Reading mutations in a minibinder for a Paenibacillus acyl-CoA thioesterase

An exposed β-strand poses a particular chemical problem. Its backbone offers hydrogen bonds, but a partner must take them up while also accommodating the side chains on either face, here a mixture of charged and aromatic groups. The target is an acyl-CoA thioesterase from Paenibacillus, and the binder is a 65-residue miniprotein.

Target sequence: MIENNYISEIRQTIYLHDTDSGGVVYFGNMSRFIEMGFTEWFREFVAPIKSLNSNYGIFFVVKESKQKFRKSVYYDNEISIRTELKDMKFYTLTFLTEVKVKGEVHYSGETTLTPIDIHSGLPVKIPQEILNFKGK

Starting binder: SNYVYVKLVISDAKDPSKQVLRVEDPRMTREEAEKLIDEALEILKEAQKKYGPTWELNVEIKAVN

A model of the two together, with the target as the first chain:
């Protein structure tokens, strides 16, 4: 069986403003990189999130995340942010994100998203266009 | 939601029973959680210097009503 891997990859340089006084990336900036990752994953393999939101009257929110920090990411590191869809259910999507420096995983995380109807504020089923994604 | 459940553990990946930080809080603001995690990252750095590079921080965050 051939495993079908749909992986988005972003390369990013870490700038001084991303880091604390010791040169280590703040958690909030790591969260931003994770969001960039699944945003580009949608763009590459399904559709831009903005288009999905307007077409379906929804907005994705993070329901939960599980994160593992192994090694710090420092000012002036070159990182790759690799994102793939790990799991898809009727109401949630779970992405796996890895942040690598020189090929070594410094951070890994799972982020679970759910779509919310912008009018009702309630969770809705994942749009069929996304459910039809075949690389799962 | 502006509030989250948070769980943090700093442990040795080779022997997870060895821990220097364990925090579980059923409800805090996202801002409080971010500050707590950044503090935990500093503790991780010190643990790695003192005990070795296999130490890691595991974080679980869930939105709560």

All structures and outcomes below are computational predictions, and none has been measured in an experiment.

The binder's third strand, from Glu56 to Ala63, pairs with the target strand running from Lys63 to Phe69. Beside it, the binder's helix rests on target Phe27 and Phe69, near loops bearing target Asp20 and Arg70. Each mutant is made from, and compared with, the current lead, which is initially the starting binder.

1. If Gln48Ile, Glu56Lys and Leu57Phe are engineered into the binder, the target is predicted to find it a far looser partner. Originally, Gln48 hydrogen-bonds to the backbone of target Arg70, Glu56 forms salt bridges with target Lys68 and Arg70, and Leu57 packs against target Phe69. The mutant cannot be placed reliably on the target, so its contacts are unknown and no single mutation can be blamed.

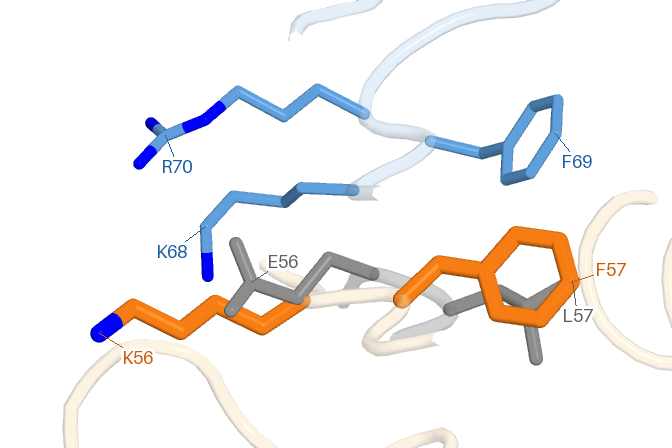
Glu56Lys and Leu57Phe, overlaid on the earlier design's pose near target Lys68, Phe69 and Arg70, with old side chains gray, new ones orange and target residues blue. Only one of the repeated predictions is pictured each time, with dashes for its possible hydrogen bonds; the text goes by what most predictions agree on, which may be fewer bonds.

2. The predicted effect of Glu42Leu on binding, judged against the current lead, is an improvement. Glu42, on the helix, holds its negative charge close to target Asp20. Leucine makes no lasting contact with the target, so the gain probably comes from removing repulsion. This mutant becomes the current lead.

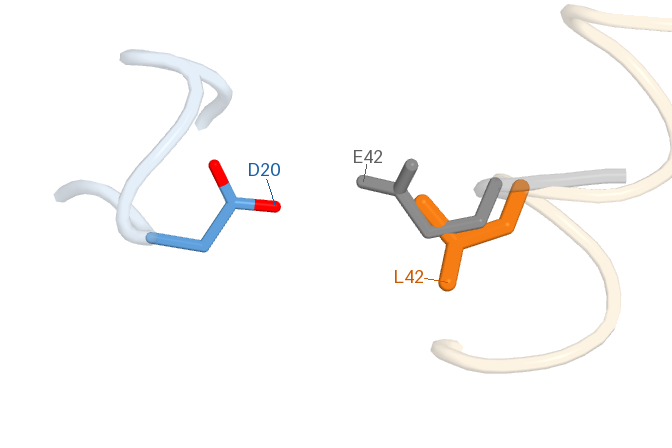
Glu42Leu beside target Asp20.

3. Introduced together, Gln48Arg and Glu56Asp give a modelled affinity that is severely compromised. Arg48 hydrogen-bonds to the backbone of target Phe69 and Arg70, but brings positive charge to a basic patch. The shorter Asp56 keeps the salt bridge to target Lys68 and loses that to Arg70, while binder Leu44 comes away from target Phe69. Either mutation could be responsible, and both are dropped.

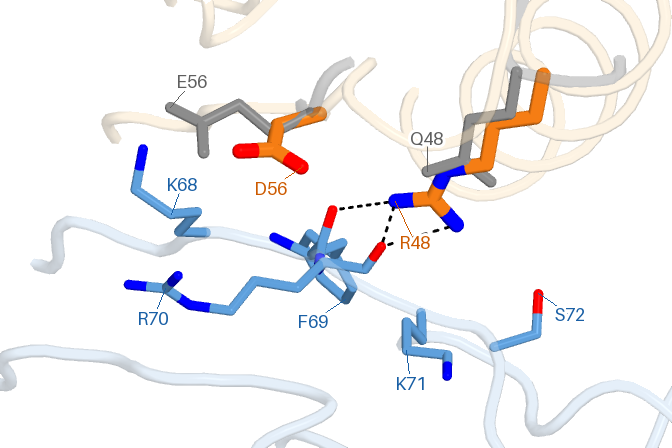
Gln48Arg and Glu56Asp with the target segment from Lys68 to Ser72.

4. With Asp38Tyr and Leu57Ile, the binder is expected to hold the target much more loosely. Helix residue Asp38 hydrogen-bonds to the backbone of target Phe27, whereas tyrosine merely grazes target Asp20. Ile57 retains the backbone pairing and packing with target Phe69, but binder Leu44 loses contact with that ring. The lost bond or the altered packing may matter; this pair cannot separate them.

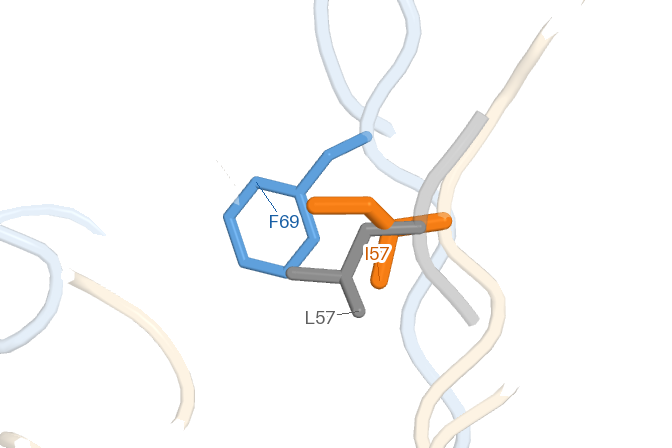
Leu57Ile next to target Phe69.

5. Compared with the current lead, Glu60Lys reduces predicted binding. On paper it looks attractive: Glu60, on the pairing strand, sits near the like-charged target Glu64, and lysine turns that into a salt bridge. However, Lys60 also lies against the positive target Lys66, and binder Lys62 stops packing on Glu64. The mutation may simply exchange one repulsion for another, so Glu60 stays.

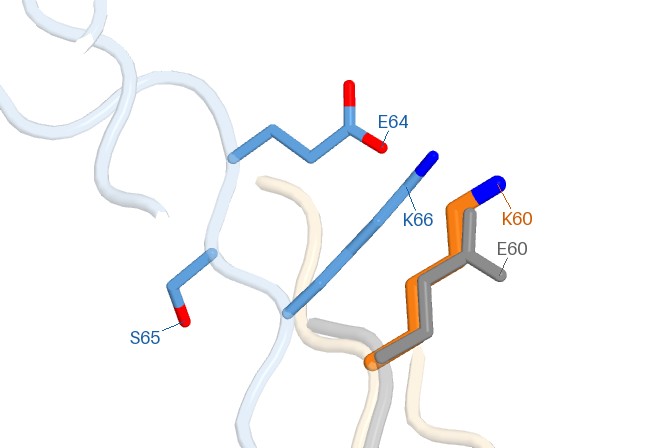
Glu60Lys facing target Glu64, Ser65 and Lys66.

6. Glu56Arg gives a computed affinity that is greatly compromised. Arginine still packs at the basic end of the target strand, but the salt bridges to target Lys68 and Arg70 give way to a like-charge approach to Arg70. Binder Asn58 also loses its hydrogen bond to Lys68. Positive charge at position 56 appears poorly suited to these neighbors.

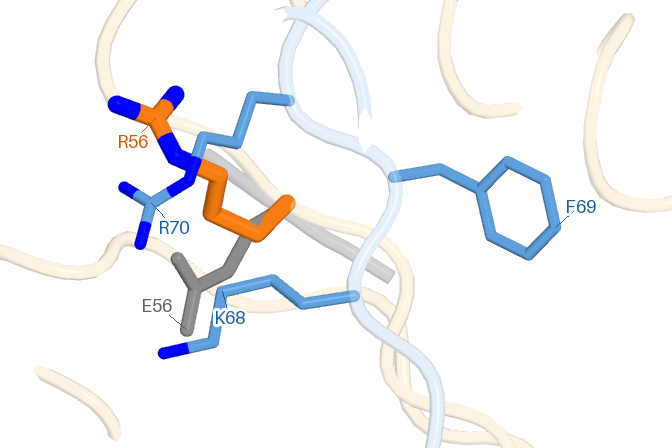
Glu56Arg with target Lys68, Phe69 and Arg70.

7. If Arg30His, Asp38Ala and Leu57Ile are combined, the target is predicted to find a much looser partner. Arg30, on the helix, only brushes target Val62, and histidine has no persistent contact. Ala38 gives up the hydrogen bond to target Phe27, while Ile57 keeps leucine's contacts with target Phe69. As in mutant 4, Asp38 and Leu57 change together, leaving the cause unresolved.

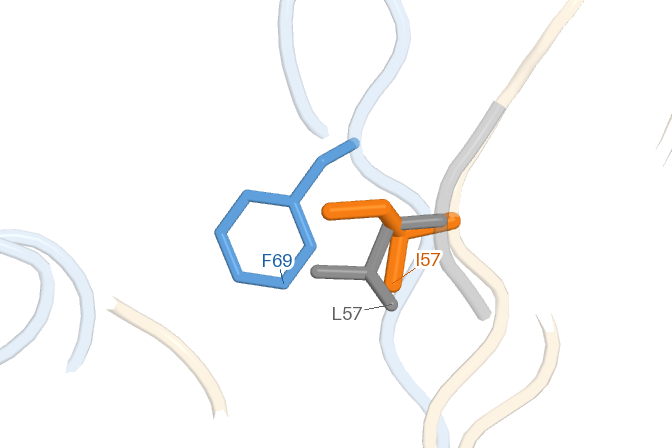
Leu57Ile against target Phe69.

8. The effect of Leu41Met on modelled binding is a reduction. Both side chains pack from the helix onto target Phe69, so the contacts alone do not explain the loss. Methionine is more flexible and may fit the ring less snugly than branched leucine. The current lead keeps Leu41.

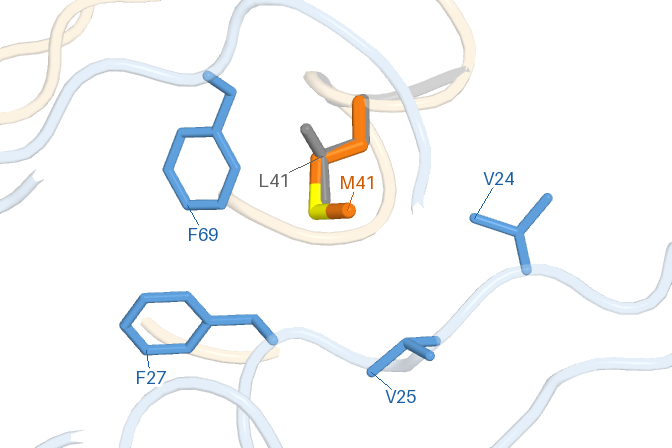
Leu41Met among target Val24, Val25, Phe27 and Phe69.

9. Introduced into the binder, Trp55Phe leaves predicted affinity essentially conserved. Position 55 lies at the start of the pairing strand, where either aromatic ring only skims target Arg70. Ring size seems to matter little at this fringe, and Trp55 stays.

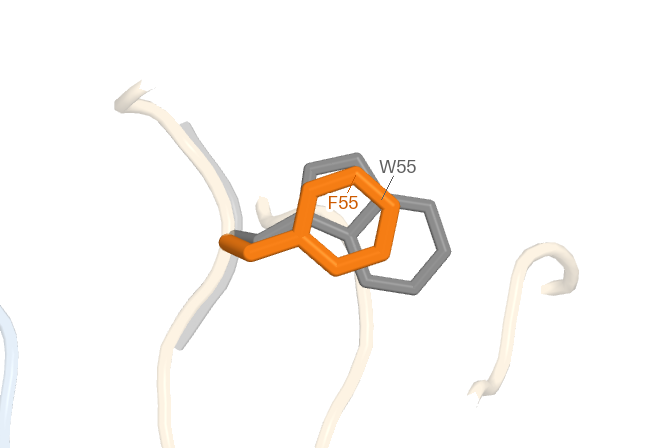
Trp55Phe, with no target residue close enough to be drawn.

10. A binder carrying Gln48Tyr, Glu60Val and Ala63Pro is expected to be a far looser partner. Tyr48 still hydrogen-bonds to the backbone of target Arg70 and adds packing on Arg70 and Lys71. Val60 removes the negative charge near target Glu64 and keeps contact with target Lys66. Pro63 loses alanine's backbone hydrogen bond to target Lys63, a plausible contributor, though its share is not isolated here.

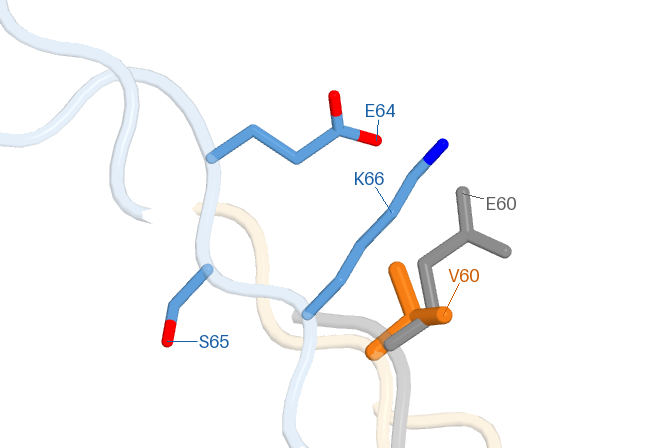
Glu60Val opposite target Glu64, Ser65 and Lys66.

11. The combined effect of Leu44Phe, Lys45Arg and Glu56His on predicted binding is about neutral. On the helix, Phe44 extends leucine's packing from target Phe69 to Arg70 and Lys71. Arg45 forms a salt bridge with target Asp20 and packs on target Val24 and Ser72, where lysine makes only glancing contact with the target. His56 rests on target Arg70 without glutamate's salt bridges. Gains and losses may cancel, or all may be small; none is carried forward.

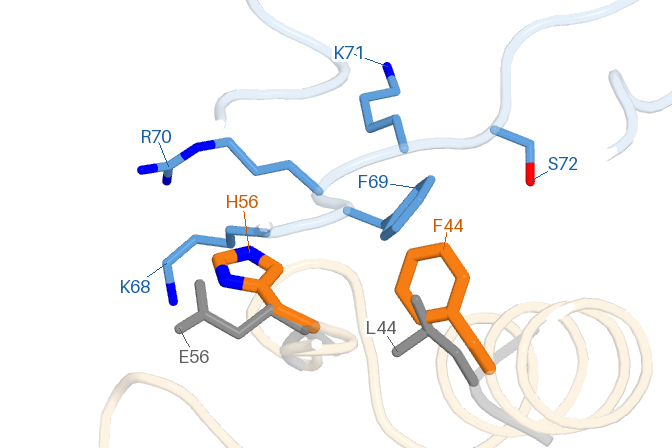
Leu44Phe and Glu56His along target residues Lys68 to Ser72.

12. Ala63Pro on its own gives a computed affinity that is compromised. Proline has no amide hydrogen and restricts the backbone; the hydrogen bond to target Lys63 disappears, leaving only faint contact with target Val62 and Lys63. The end of the strand pairing probably frays. The loss is smaller than in mutant 10, suggesting that the other mutations there also cost something.

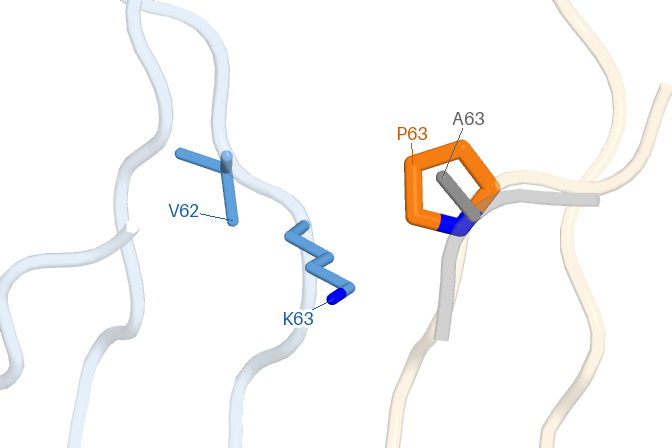
Ala63Pro near target Val62 and Lys63.

13. If Asn58Asp and Ala63Leu are engineered in, the target is predicted to find a tighter partner. Asp58 replaces asparagine's hydrogen bond to target Lys68 with a salt bridge and packing. Leu63 preserves the backbone bond to target Lys63 and adds side-chain contact with it. Charge complementarity and extra packing could each help, and both mutations enter the current lead.

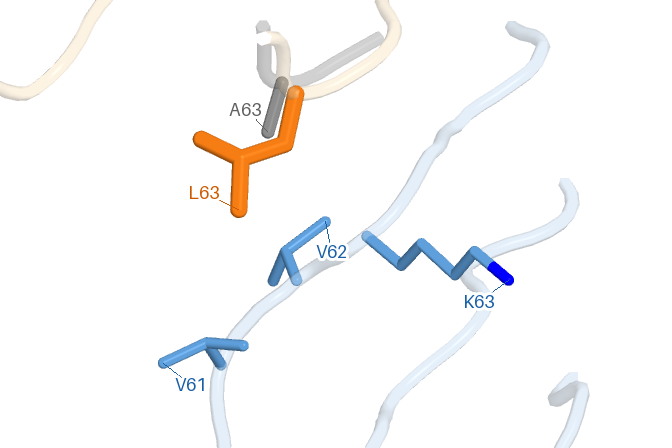
Ala63Leu alongside target Val61, Val62 and Lys63.

14. Judged against this new lead, Ser11Tyr, Lys18Ile and Ile37Thr reduce predicted binding. Tyr11 reaches from the first strand to hydrogen-bond with target Lys68, which serine does not contact. Loop position 18 stays clear of the target. Thr37 still packs on target Phe27, now joined by binder Leu41, but offers less nonpolar surface than isoleucine. That may be the cost, although the contacts give no clear explanation.

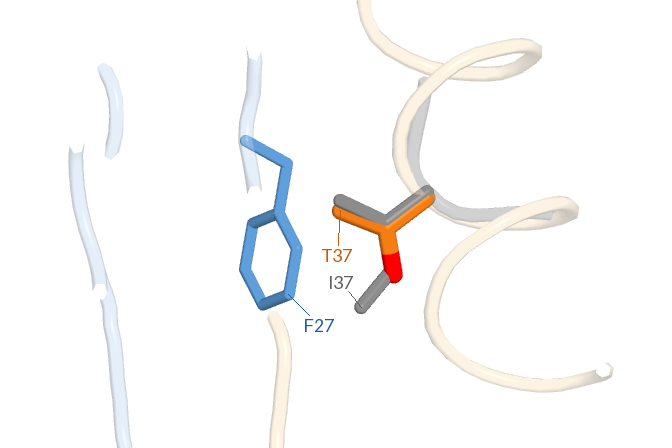
Ile37Thr against target Phe27.

15. Introduced together, Glu31Lys, Lys45Arg and Glu60His give a modelled affinity that is improved. Helix position 31 has no stable target contact before or after. Arg45 again bridges to target Asp20 and packs on target Val24. His60 hydrogen-bonds to target Glu64 and packs on both Glu64 and Lys66; being largely uncharged, it may suit a spot between opposite charges better than glutamate or lysine. Credit cannot be divided, and all three join the current lead.

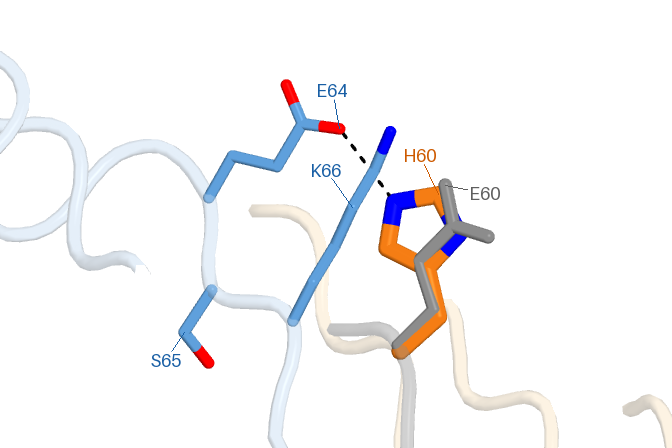
Glu60His across from target Glu64, Ser65 and Lys66.

16. With Leu57Arg, the binder is expected to become a far looser partner. Leucine both pairs with the backbone of target Phe69 and packs on its ring, whereas the mutant yields no dependable bound structure. A long, charged side chain is probably incompatible with this nonpolar spot. The large losses in the mutants containing Phe57 or Ile57 hint that shape matters too.

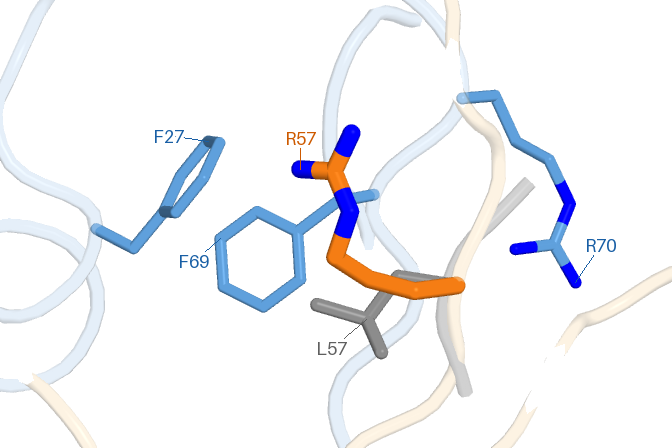
Leu57Arg near target Phe27, Phe69 and Arg70.

17. The effect of Asp38Val, Ile61Arg and Leu63Gln on computed binding is roughly neutral. Val38 packs on target Phe27 but loses the hydrogen bond to its backbone and the contact with target Tyr26. Arg61 trades packing on Phe27 for a hydrogen bond to target Gln67, while binder Leu41 gains contact with Phe27. Gln63 behaves like leucine, and backbone pairing survives. Asp38 is thus replaceable in this context, which casts more suspicion on Leu57Ile in mutants 4 and 7. The current lead stands.

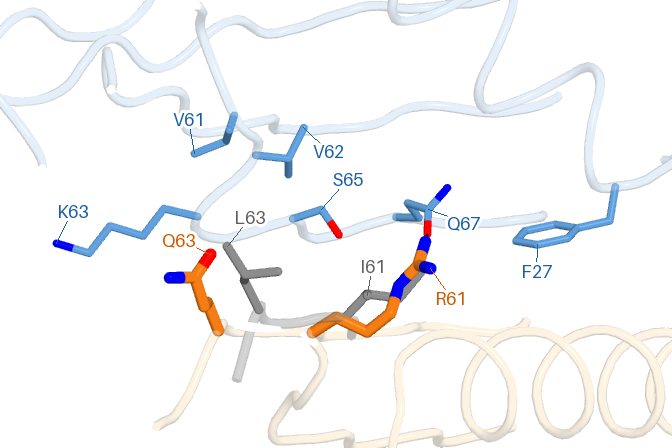
Ile61Arg and Leu63Gln with target Phe27, Val61, Val62, Lys63, Ser65 and Gln67.

18. Ile61Thr gives a predicted affinity that is about conserved. Threonine keeps the backbone hydrogen bond to target Ser65 but no longer packs on target Phe27, and binder Asp38 loses contact with target Tyr26. As with arginine, the backbone seems to matter more here than the side chain. Ile61 is retained.

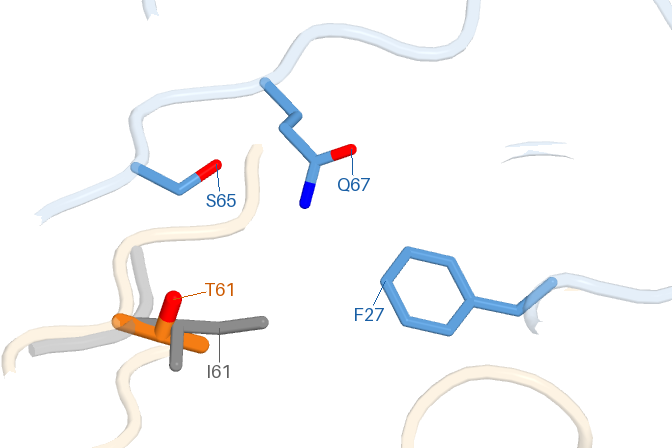
Ile61Thr near target Phe27, Ser65 and Gln67.

19. If Glu56Gln is engineered into the binder, the target is predicted to find it an essentially unchanged partner. Glutamine gives up the salt bridges but packs on target Lys68 and hydrogen-bonds to target Arg70, while binder Asp58 gains packing on Lys68. Negative charge at position 56 appears dispensable, at least with Asp58 nearby. The mutation is not adopted.

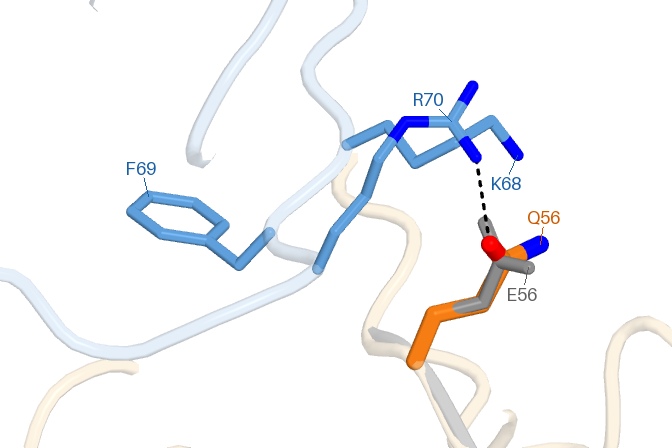
Glu56Gln with target Lys68, Phe69 and Arg70.

The best design overall is mutant 15, which carries Glu31Lys, Glu42Leu, Lys45Arg, Asn58Asp, Glu60His and Ala63Leu. It is predicted to bind far better than the starting binder, with a confidently modelled interface.

Final binder: SNYVYVKLVISDAKDPSKQVLRVEDPRMTRKEAEKLIDEALLILREAQKKYGPTWELDVHIKLVN

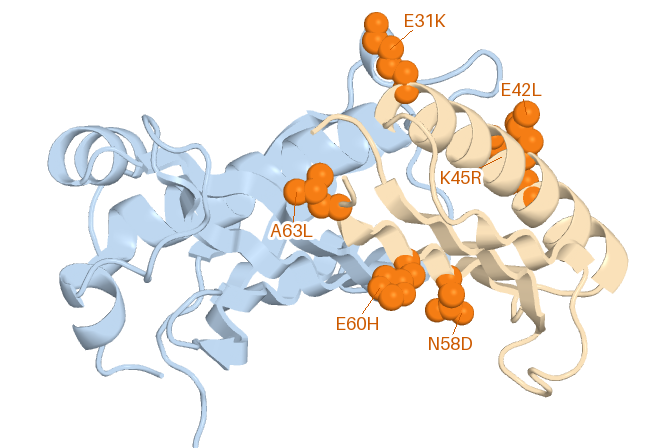
The whole final complex, with the target pale blue, the binder pale orange and side chains that differ from the start shown as orange spheres.

Against this target, the predictions favor unbroken backbone pairing through binder positions 57, 59, 61 and 63. Side chains at 61 and 63 can vary, but proline at 63 is best avoided. Target Phe69 calls for a nonpolar cluster of binder Leu41, Leu44, Leu57 and Val59, with leucine preferred to methionine at 41 and arginine strongly disfavored at 57. Binder Glu34, Ile37, Asp38 and Ile61 cover target Phe27. Binder Gln48 is worth keeping for its bond to the Arg70 backbone, although its replacements appear only in combinations.

Around this core, the predictions favor matching local charge. Near target Lys68 and Arg70, position 56 suits glutamate or glutamine, and positive charge should be avoided. Near target Asp20, position 42 does better with leucine than with an acid. The best design also sets Arg45 against Asp20, Asp58 against Lys68 and His60 between Glu64 and Lys66, though each is supported only as part of a group. Lysine at 60 is disfavored despite its salt bridge, so any new charge should be weighed against all of its neighbors.